Mutating an antibody Fv against the S1 motif domain of exoribonuclease 2

The target is the S1 motif domain of exoribonuclease 2 from Baumannia cicadellinicola subsp. Homalodisca coagulata.

Target sequence (residues cited without a prefix): HIRYSAEIIDIYRNGMRIRLLDNGAIAFIPALLIHNIRDELICNQDIGIVQIQGKERYRQGDTIEVYIKEVHIDNRSIIAKIV

Starting Fv (heavy chain H: and light chain L:, each numbered sequentially): VH: EVQLVESGGGLVQPGGSLRLSCAASGFIFQPFGMNWVRQAPGKGLEWVGEIGPDYLDSTTHYAESVKGRFTISRDDSKNSLYLQMNSLKTEDTAVYYCARFEQYVFLPNGEEDDDNPWGQGTTVTVSS VL: DIVMTQTPLSLSVTPGQPASISCKSSQSLPPFNNFNNFNWVLQKPGQSPQRLIYEISNRDSGVPDRFSGSGSGTDFTLKISRVEAEDVGVYYCMQSRIGYTFGQGTKLEIK

Predicted structure:
């Protein structure tokens, strides 16, 4: 897997919007690719954090490493996953 | 305009097989999970099963009443959802709907797609 | 499996009068990421089903404000403050926490 550094730019209830630092591309990390146990995951859009088991794991503005899981050229969407 | 159009319904004998199709248009199909729901004559709605989007490995789940007999598949290059029905029983007689239940797929332009479309249905009759 | 139980199964209402439909789930439906896993679906005569209320209390686009949803845990309610002729049909509750399950339906008719 090719790894990219990315900044978390938005937290939504259904995942995180990120920007790849190398080229500025926008990608999305779906909530279920962050944590697959639904009752343990909270993407808190109001304060810009992701909690797992009640503890903060990610925050808007953080730099993370990701790899590209899917690219949809027709609508220019990129699905990424945290390494 | 978002549309789902089912086809492939018809008359089939018990023990037979039938394949239903659902053609999607007006939205980007690949990132959405999709569902089949049926309605027997004069009865309520019954969920049949789901297939997840490609990024979740297109994982399927089925209602107990159809598990082992029905198979849901999708072809994202054709924007199509399928229901293969085997070992059909008279109680499988119903109108079959495809539906998109997921509300949010994040698009790169910042738009969210929160529509919840249902098709118009295709009728399956299982009768000798 | 989560069982959804609606009451009543049939309503006959004079136009302009209120209506109320109850739905109880066999298990609590706690939110996921603040998504509530409970919806109301309406099937008008001769039509496909359509979503009416999502996430317990949010009206779908084009749904009049005389419709309201409420509830939590296992107990949910749909209210119509003043029933109109266009409201006839069968109302289903639906849970989306573990797969999908519909209630039995409540047929609303005008008296």

All structures, and all judgments of whether a mutation raises, lowers or preserves binding, are computed rather than measured.

Problem 1. What does H:p.Phe106Val + L:p.Asn33Glu + L:p.Phe35Met, in CDR-H3 and CDR-L1, do to the starting design?

Solution. It is predicted to weaken binding, so the start remains the working design. Originally H:Phe106 lies against Tyr12 and Phe28, L:Asn33 hydrogen-bonds to the backbone of Arg13 and Cys43, and L:Phe35 touches Arg13 and Asn14. The variant cannot be placed reliably on the target. Glutamate lacks asparagine's hydrogen-bond donor, which may matter, but no single mutation can be blamed.

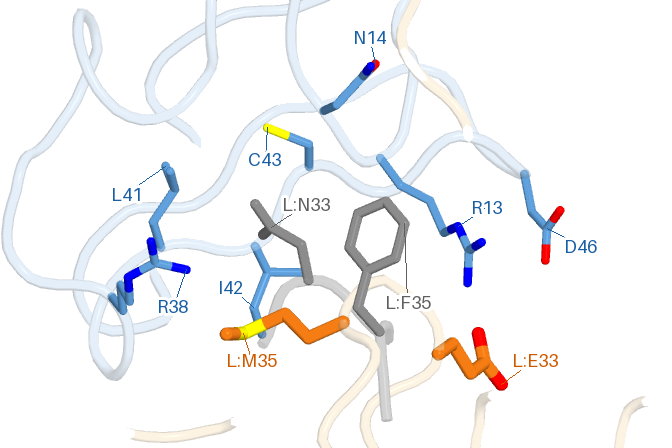
L:p.Asn33Glu + L:p.Phe35Met laid onto the earlier pose near Arg13, Asn14 and Cys43, with old side chains gray, new ones orange and target residues blue. Dashes in these pictures mark polar contacts in a single prediction; the discussion ignores those that don't recur across predictions.

Problem 2. How does H:p.Ile28Glu + H:p.Tyr55Arg + H:p.Tyr104Gln, spanning the heavy-chain CDRs, fare?

Solution. The variant is less likely to bind, by the model, and is dropped. Beforehand, H:Ile28 touches Asn75, H:Tyr55 rests on Pro30, Leu33, Glu70 and Ile79, and H:Tyr104 hydrogen-bonds to Arg13. The new contacts are too uncertain to describe. Arginine may suit that largely nonpolar patch poorly, though this trial does not isolate it.

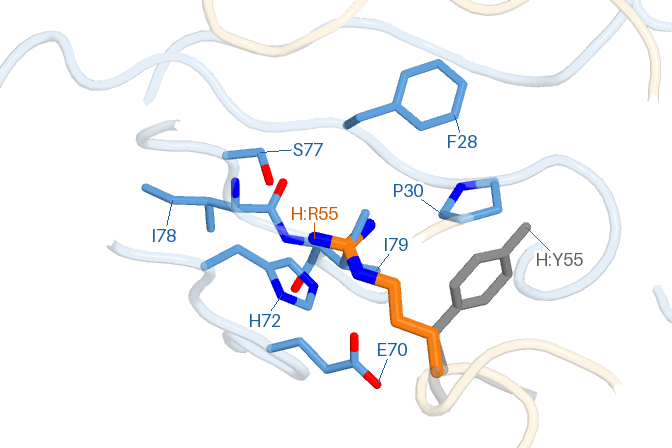
H:p.Tyr55Arg laid onto the earlier pose near Pro30, Glu70 and Ile79.

Problem 3. What follows from H:p.Gln30Trp in CDR-H1?

Solution. It is predicted to strengthen binding greatly and enters the working design. Glutamine touches and hydrogen-bonds to His72. Tryptophan gives up that bond but spreads across His72, Asn75, Ser77 and Ile79, while H:Asp54 stops packing against Glu70. The broad indole ring probably buries surface that glutamine leaves exposed.

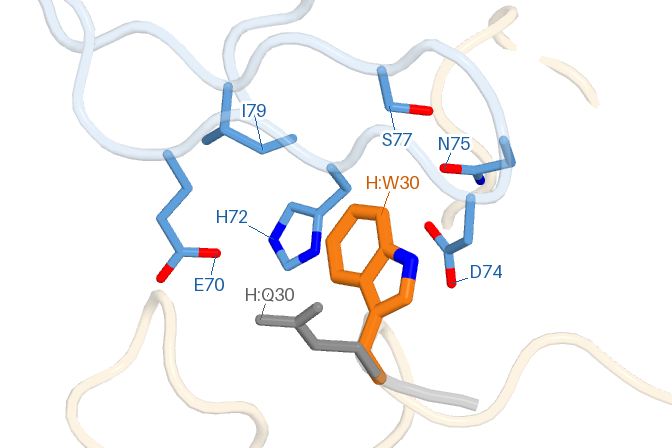
H:p.Gln30Trp with His72, Asn75, Ser77 and Ile79.

Problem 4. How does H:p.Ile28Leu + H:p.Asp57Tyr + L:p.Arg97Phe compare with the working design?

Solution. The combination is computed to be unfavorable and is discarded. With either residue, H:28 touches Asn75 and H:57 only grazes Lys69. In CDR-L3, however, the L:Arg97 salt bridge to Asp39 disappears, and phenylalanine finds no lasting partner. H:Tyr55 also loses its Leu33 contact and its backbone hydrogen bond to Glu70. Any of these losses could contribute.

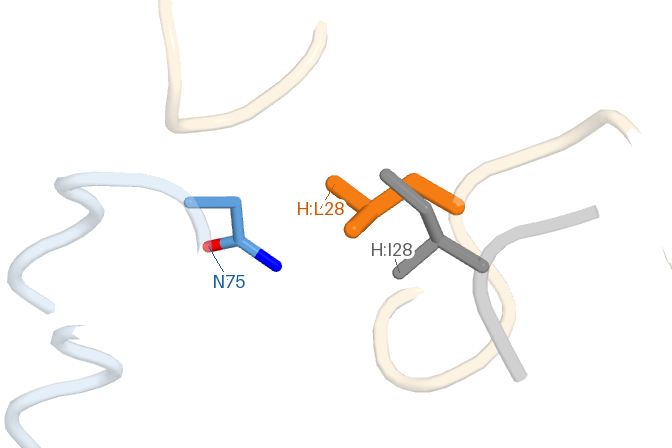
H:p.Ile28Leu beside Asn75.

Problem 5. Does adding a hydroxyl through H:p.Phe106Tyr matter?

Solution. Predicted binding is about the same, and phenylalanine stays. In this comparison it contacts Phe28, Pro30 and Ile79, whereas tyrosine meets Tyr12 and makes a backbone hydrogen bond to Asn14. H:Pro108 picks up Phe28, so the exchanged contacts may roughly balance.

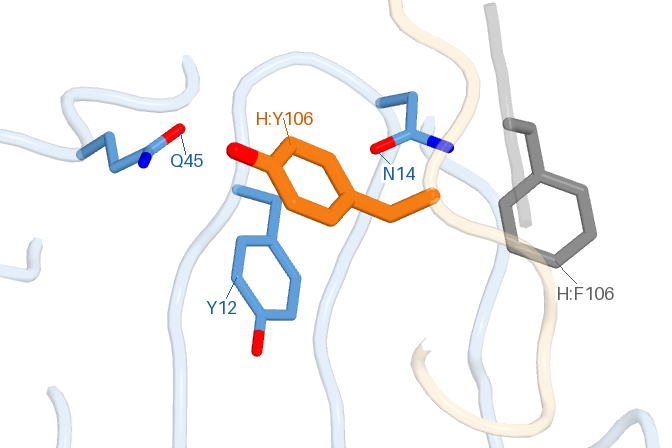
H:p.Phe106Tyr near Tyr12 and Asn14, with the old binder laid onto the new pose.

Problem 6. What happens with H:p.Trp30Leu?

Solution. The mutation is expected to reduce affinity sharply, so tryptophan stays. Leucine retains His72 but loses Asn75, Ser77 and Ile79. Since glutamine also reaches only His72, the position seems to reward a large, flat side chain more than hydrophobicity alone.

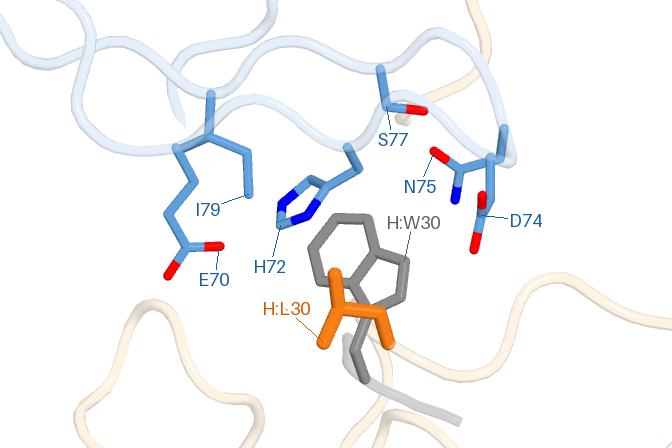
H:p.Trp30Leu with His72, Asn75, Ser77 and Ile79.

Problem 7. What is the effect of H:p.Tyr55Phe in CDR-H2?

Solution. It is computed to be roughly neutral and is not adopted. Phenylalanine loses Ile79 but preserves the packing against Pro30 and Leu33 and the backbone hydrogen bond to Glu70. The hydroxyl therefore appears dispensable.

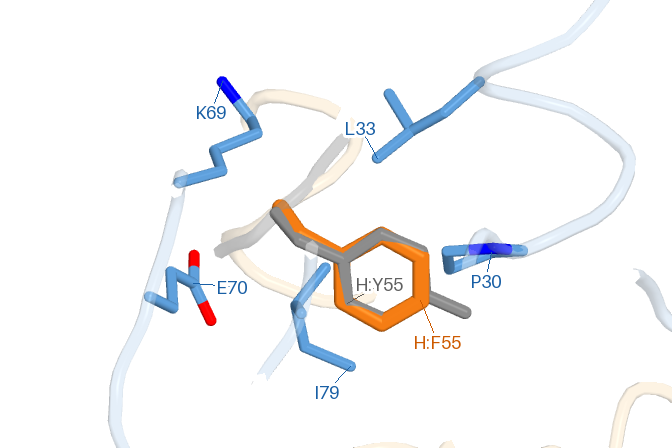
H:p.Tyr55Phe with Pro30, Leu33, Glu70 and Ile79.

Problem 8. How does L:p.Phe35Tyr in CDR-L1 fare?

Solution. By the model, the variant is about as likely to bind, and the working design stands. Phenylalanine touches Arg13 and Asn14, tyrosine only Arg13. Aromatic rings pair well with arginine, and either ring may serve here.

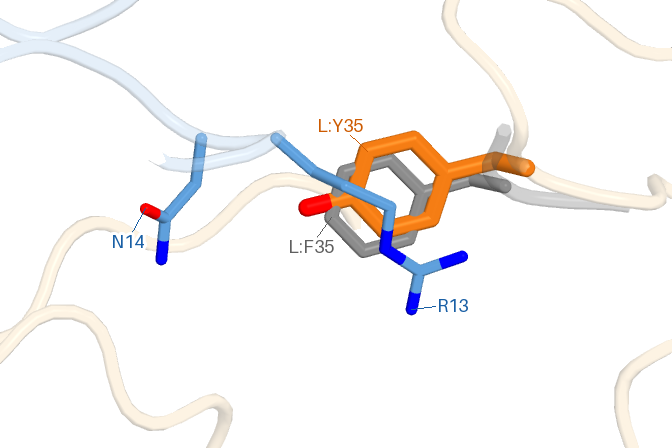
L:p.Phe35Tyr beside Arg13 and Asn14.

Problem 9. What does H:p.Pro108Gln do in CDR-H3?

Solution. Expected affinity hardly moves, so proline remains. It sits against Ser77, while glutamine merely brushes Ile26, Asn75, Arg76 and Ser77. Elsewhere H:Tyr55 gains Lys69 and H:Trp30 loses Asn75. Proline's contact and rigid backbone seem to contribute little.

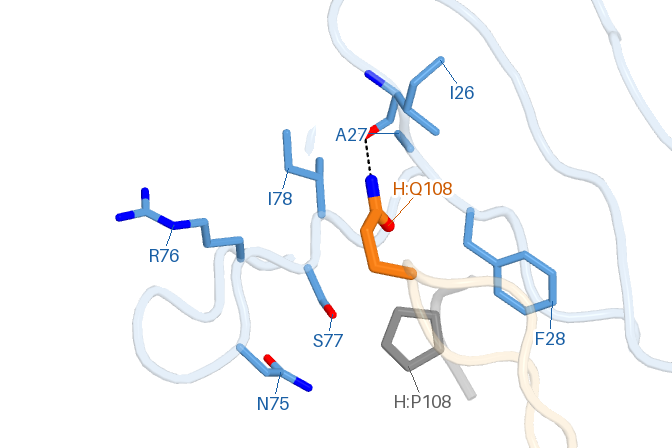
H:p.Pro108Gln with Ile26, Asn75, Arg76 and Ser77.

Problem 10. What comes of trading a ring for a charge with L:p.Phe32Arg?

Solution. This CDR-L1 mutation is expected to enhance affinity and is carried forward. Phenylalanine lies against Arg38 and Leu41. Arginine keeps the Arg38 contact and adds a salt bridge to Asp39. That pairing plausibly outweighs both repulsion from Arg38 and the lost packing, including that of L:Asn33 against Cys43.

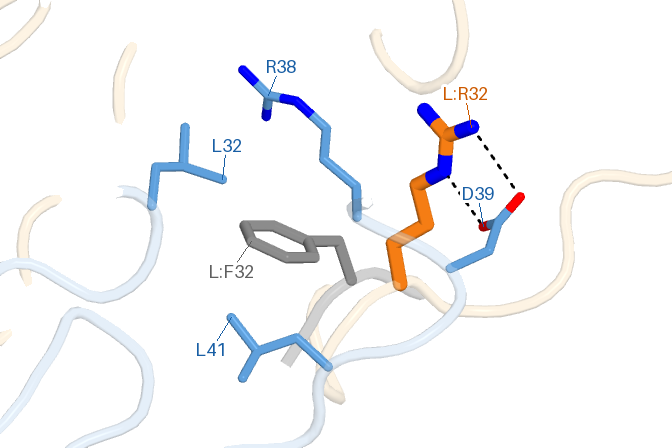
L:p.Phe32Arg with Arg38, Asp39 and Leu41.

Problem 11. How does the working design respond to H:p.Pro108Ser?

Solution. Binding is predicted to stay level, and serine is not kept. Proline here touches Phe28 and Ser77. Serine instead meets Ile26 and Ala27 and hydrogen-bonds to the Ile78 backbone. A new hydrogen bond can bring little gain, perhaps because it replaces bonds to water.

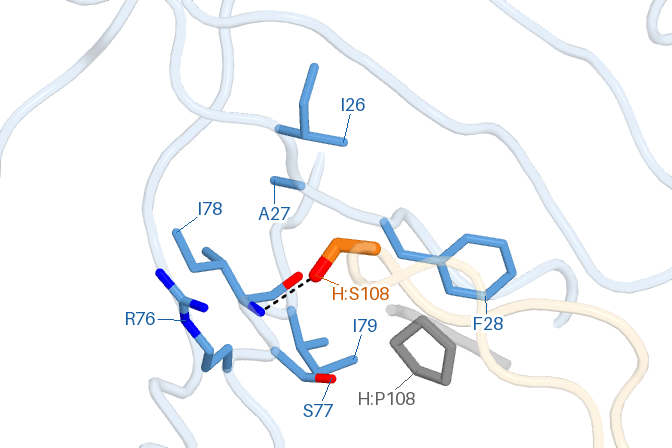
H:p.Pro108Ser with Ile26, Ala27, Phe28, Ser77 and Ile78.

Problem 12. What results from L:p.Glu55Asp in CDR-L2?

Solution. The model makes this variant less likely to bind, so glutamate stays. It forms a salt bridge with Arg13, whereas aspartate, one methylene shorter, holds no consistent contact. CDR-L1 contacts shift too: L:Asn33 loses its bond to the Arg13 backbone, L:Arg32 leaves Arg38, and L:Asn34 gains contacts with Arg13 and Cys43. The charge apparently needs sufficient reach.

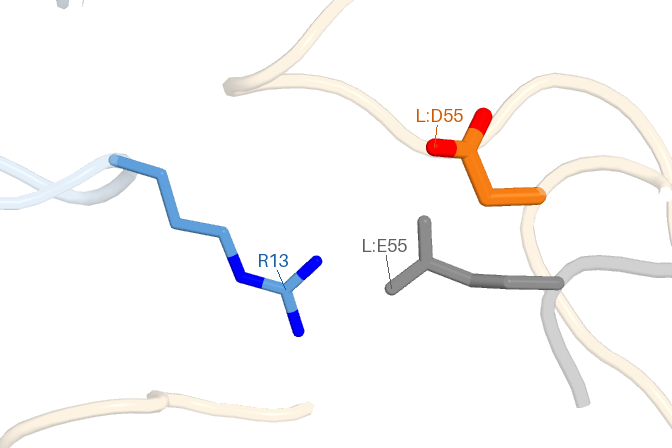
L:p.Glu55Asp beside Arg13.

Problem 13. What does H:p.Leu56Arg do in CDR-H2?

Solution. It is predicted to weaken binding and is set aside. Leucine nestles against Leu32 and Leu33, while arginine keeps only Leu32. These nonpolar side chains presumably offer nothing to compensate a charged group for shedding water.

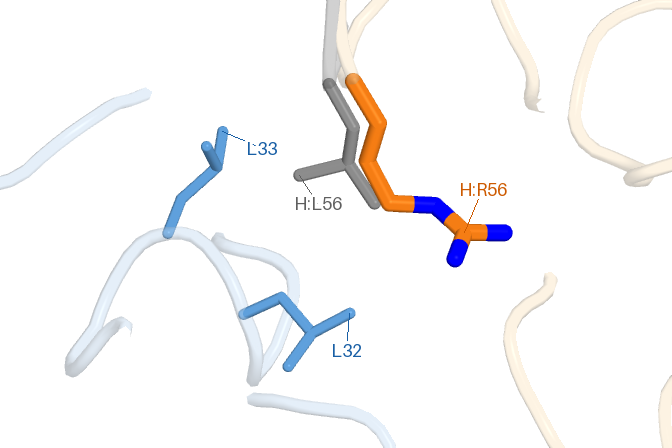
H:p.Leu56Arg beside Leu32 and Leu33.

Problem 14. How does the added bulk of H:p.Pro108Trp play out?

Solution. Computed binding is essentially unchanged, and proline again remains. Its packing against Phe28 and Ser77 gives way to glancing contacts with Arg17, Ile26, Asn75, Arg76 and Ser77, while H:Leu107 takes up Phe28. With glutamine, serine and tryptophan all tolerated, this position probably occupies no snug pocket.

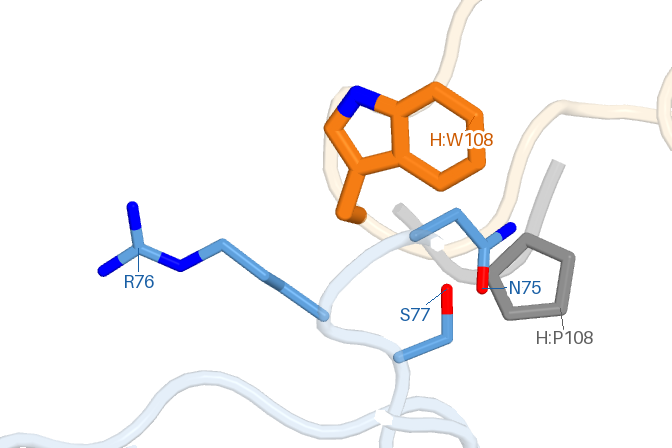
H:p.Pro108Trp near Asn75, Arg76 and Ser77, with the old binder laid onto the new pose.

Problem 15. What is the effect of H:p.Asp54Lys + H:p.Tyr55Phe + H:p.Phe106Ile?

Solution. Together they are computed to be favorable, and all join the working design. H:Asp54 holds a negative charge near Glu70, whereas lysine packs against that residue. H:Phe55 keeps tyrosine's contacts and adds Lys69 and Ile79. H:Ile106, like phenylalanine in this comparison, touches Tyr12 and makes a backbone hydrogen bond to Asn14. H:Asn109 gains a backbone hydrogen bond to Ser77. Relief of charge repulsion is a reasonable explanation, especially as H:p.Tyr55Phe alone is neutral in an earlier trial, but the credit cannot be assigned.

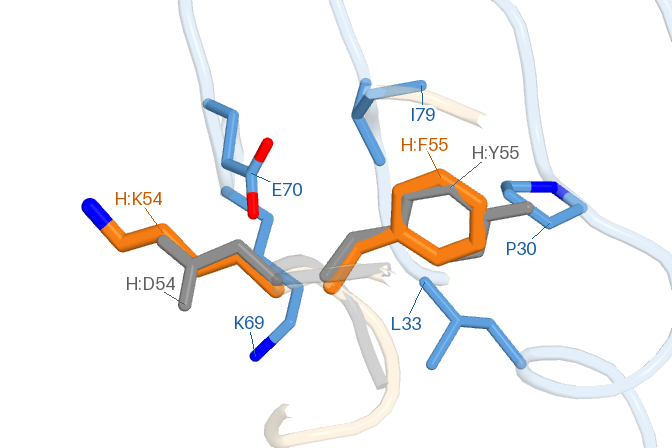
H:p.Asp54Lys + H:p.Tyr55Phe with Pro30, Leu33, Lys69, Glu70 and Ile79.

Problem 16. What follows from H:p.Val105Leu in CDR-H3?

Solution. Reduced affinity is expected, so valine is retained. It touches Asn14, whereas leucine meets Phe28. H:Ile106 also gains Phe28 but loses its backbone bond to Asn14, H:Pro108 loses Phe28, and H:Trp30 loses a hydrogen bond to Asn75. The longer side chain may displace the loop.

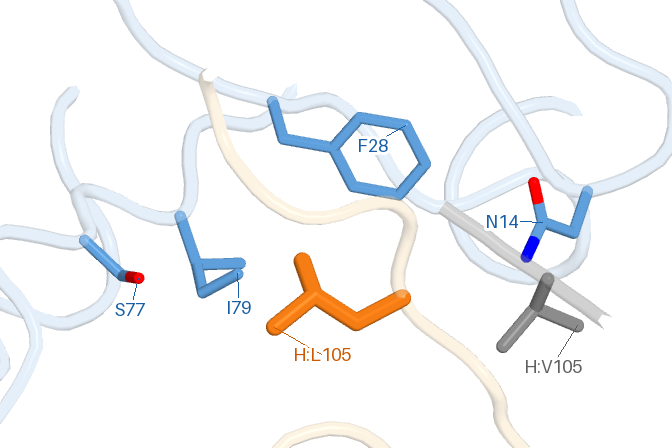
H:p.Val105Leu near Asn14 and Phe28, with the old binder laid onto the new pose.

Problem 17. How does L:p.Arg97Ser in CDR-L3 fare?

Solution. The mutation is computed to be unfavorable and is not kept. Arginine's salt bridge to Asp39 vanishes, and the short, neutral serine only skims Arg38. This isolates a position also changed in trial 4 and suggests that the bridge matters.

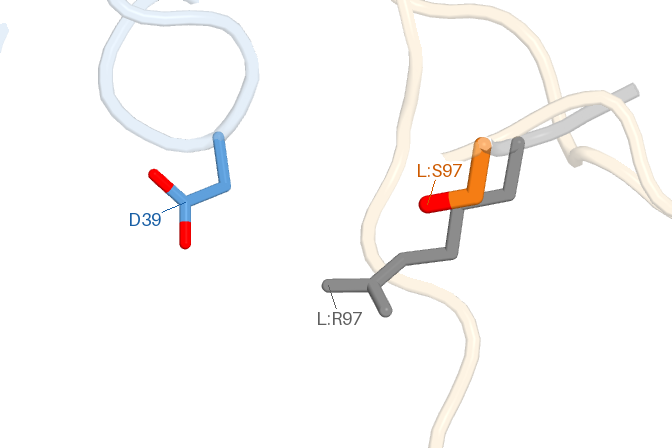
L:p.Arg97Ser beside Asp39.

Problem 18. What happens with H:p.Phe55Ile?

Solution. Weaker binding is predicted, and phenylalanine stays. Isoleucine touches Leu33, Lys69, Glu70 and Ile79 but loses Pro30 and the backbone hydrogen bond to Glu70. Tyrosine and phenylalanine both keep these, so an aromatic ring seems to seat the loop better than a branched side chain.

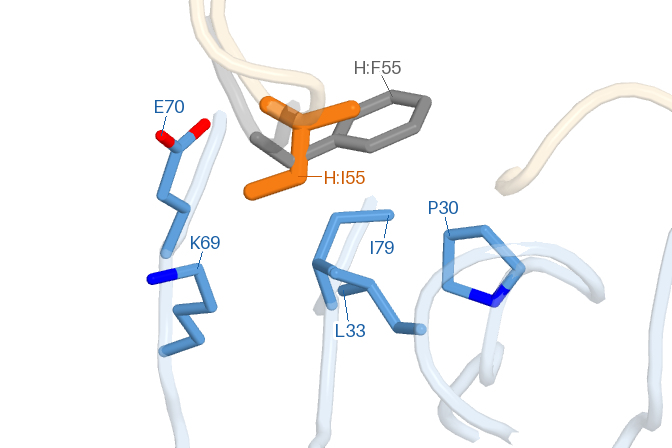
H:p.Phe55Ile with Pro30, Leu33, Lys69, Glu70 and Ile79.

The best design overall carries H:p.Gln30Trp + H:p.Asp54Lys + H:p.Tyr55Phe + H:p.Phe106Ile + L:p.Phe32Arg. It is predicted to bind far better than the start, with a confidently modelled interface.

Final sequence: VH: EVQLVESGGGLVQPGGSLRLSCAASGFIFWPFGMNWVRQAPGKGLEWVGEIGPKFLDSTTHYAESVKGRFTISRDDSKNSLYLQMNSLKTEDTAVYYCARFEQYVILPNGEEDDDNPWGQGTTVTVSS VL: DIVMTQTPLSLSVTPGQPASISCKSSQSLPPRNNFNNFNWVLQKPGQSPQRLIYEISNRDSGVPDRFSGSGSGTDFTLKISRVEAEDVGVYYCMQSRIGYTFGQGTKLEIK

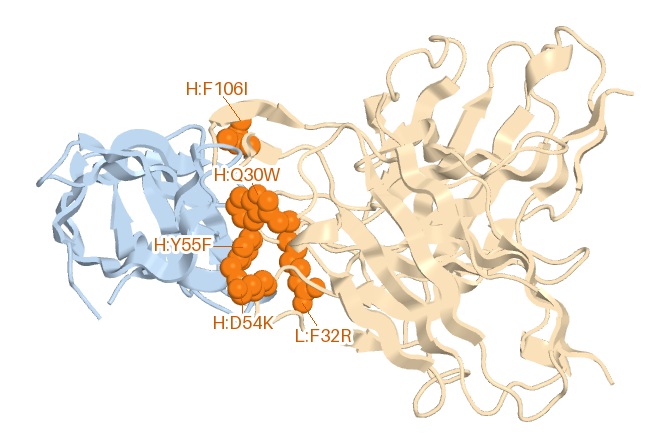
The whole final complex, with the target pale blue, the binder pale orange and side chains that differ from the start as orange spheres.

Against this target, the predictions favor heavy-chain packing: tryptophan at H:30 across His72, Asn75, Ser77 and Ile79, an aromatic ring at H:55 on Pro30 and Leu33, and nonpolar leucine at H:56 beside Leu32 and Leu33. From the light chain they favor salt bridges, with arginines at L:32 and L:97 for Asp39 and glutamate at L:55 for Arg13. Lysine at H:54 and isoleucine at H:106 are supported only in combination. H:108 tolerates varied side chains, and L:35 accepts phenylalanine or tyrosine.

The predictions argue against smaller residues at H:30, isoleucine at H:55, arginine at H:56, enlarging H:Val105 to leucine, shortening L:Glu55 and removing the charge at L:97.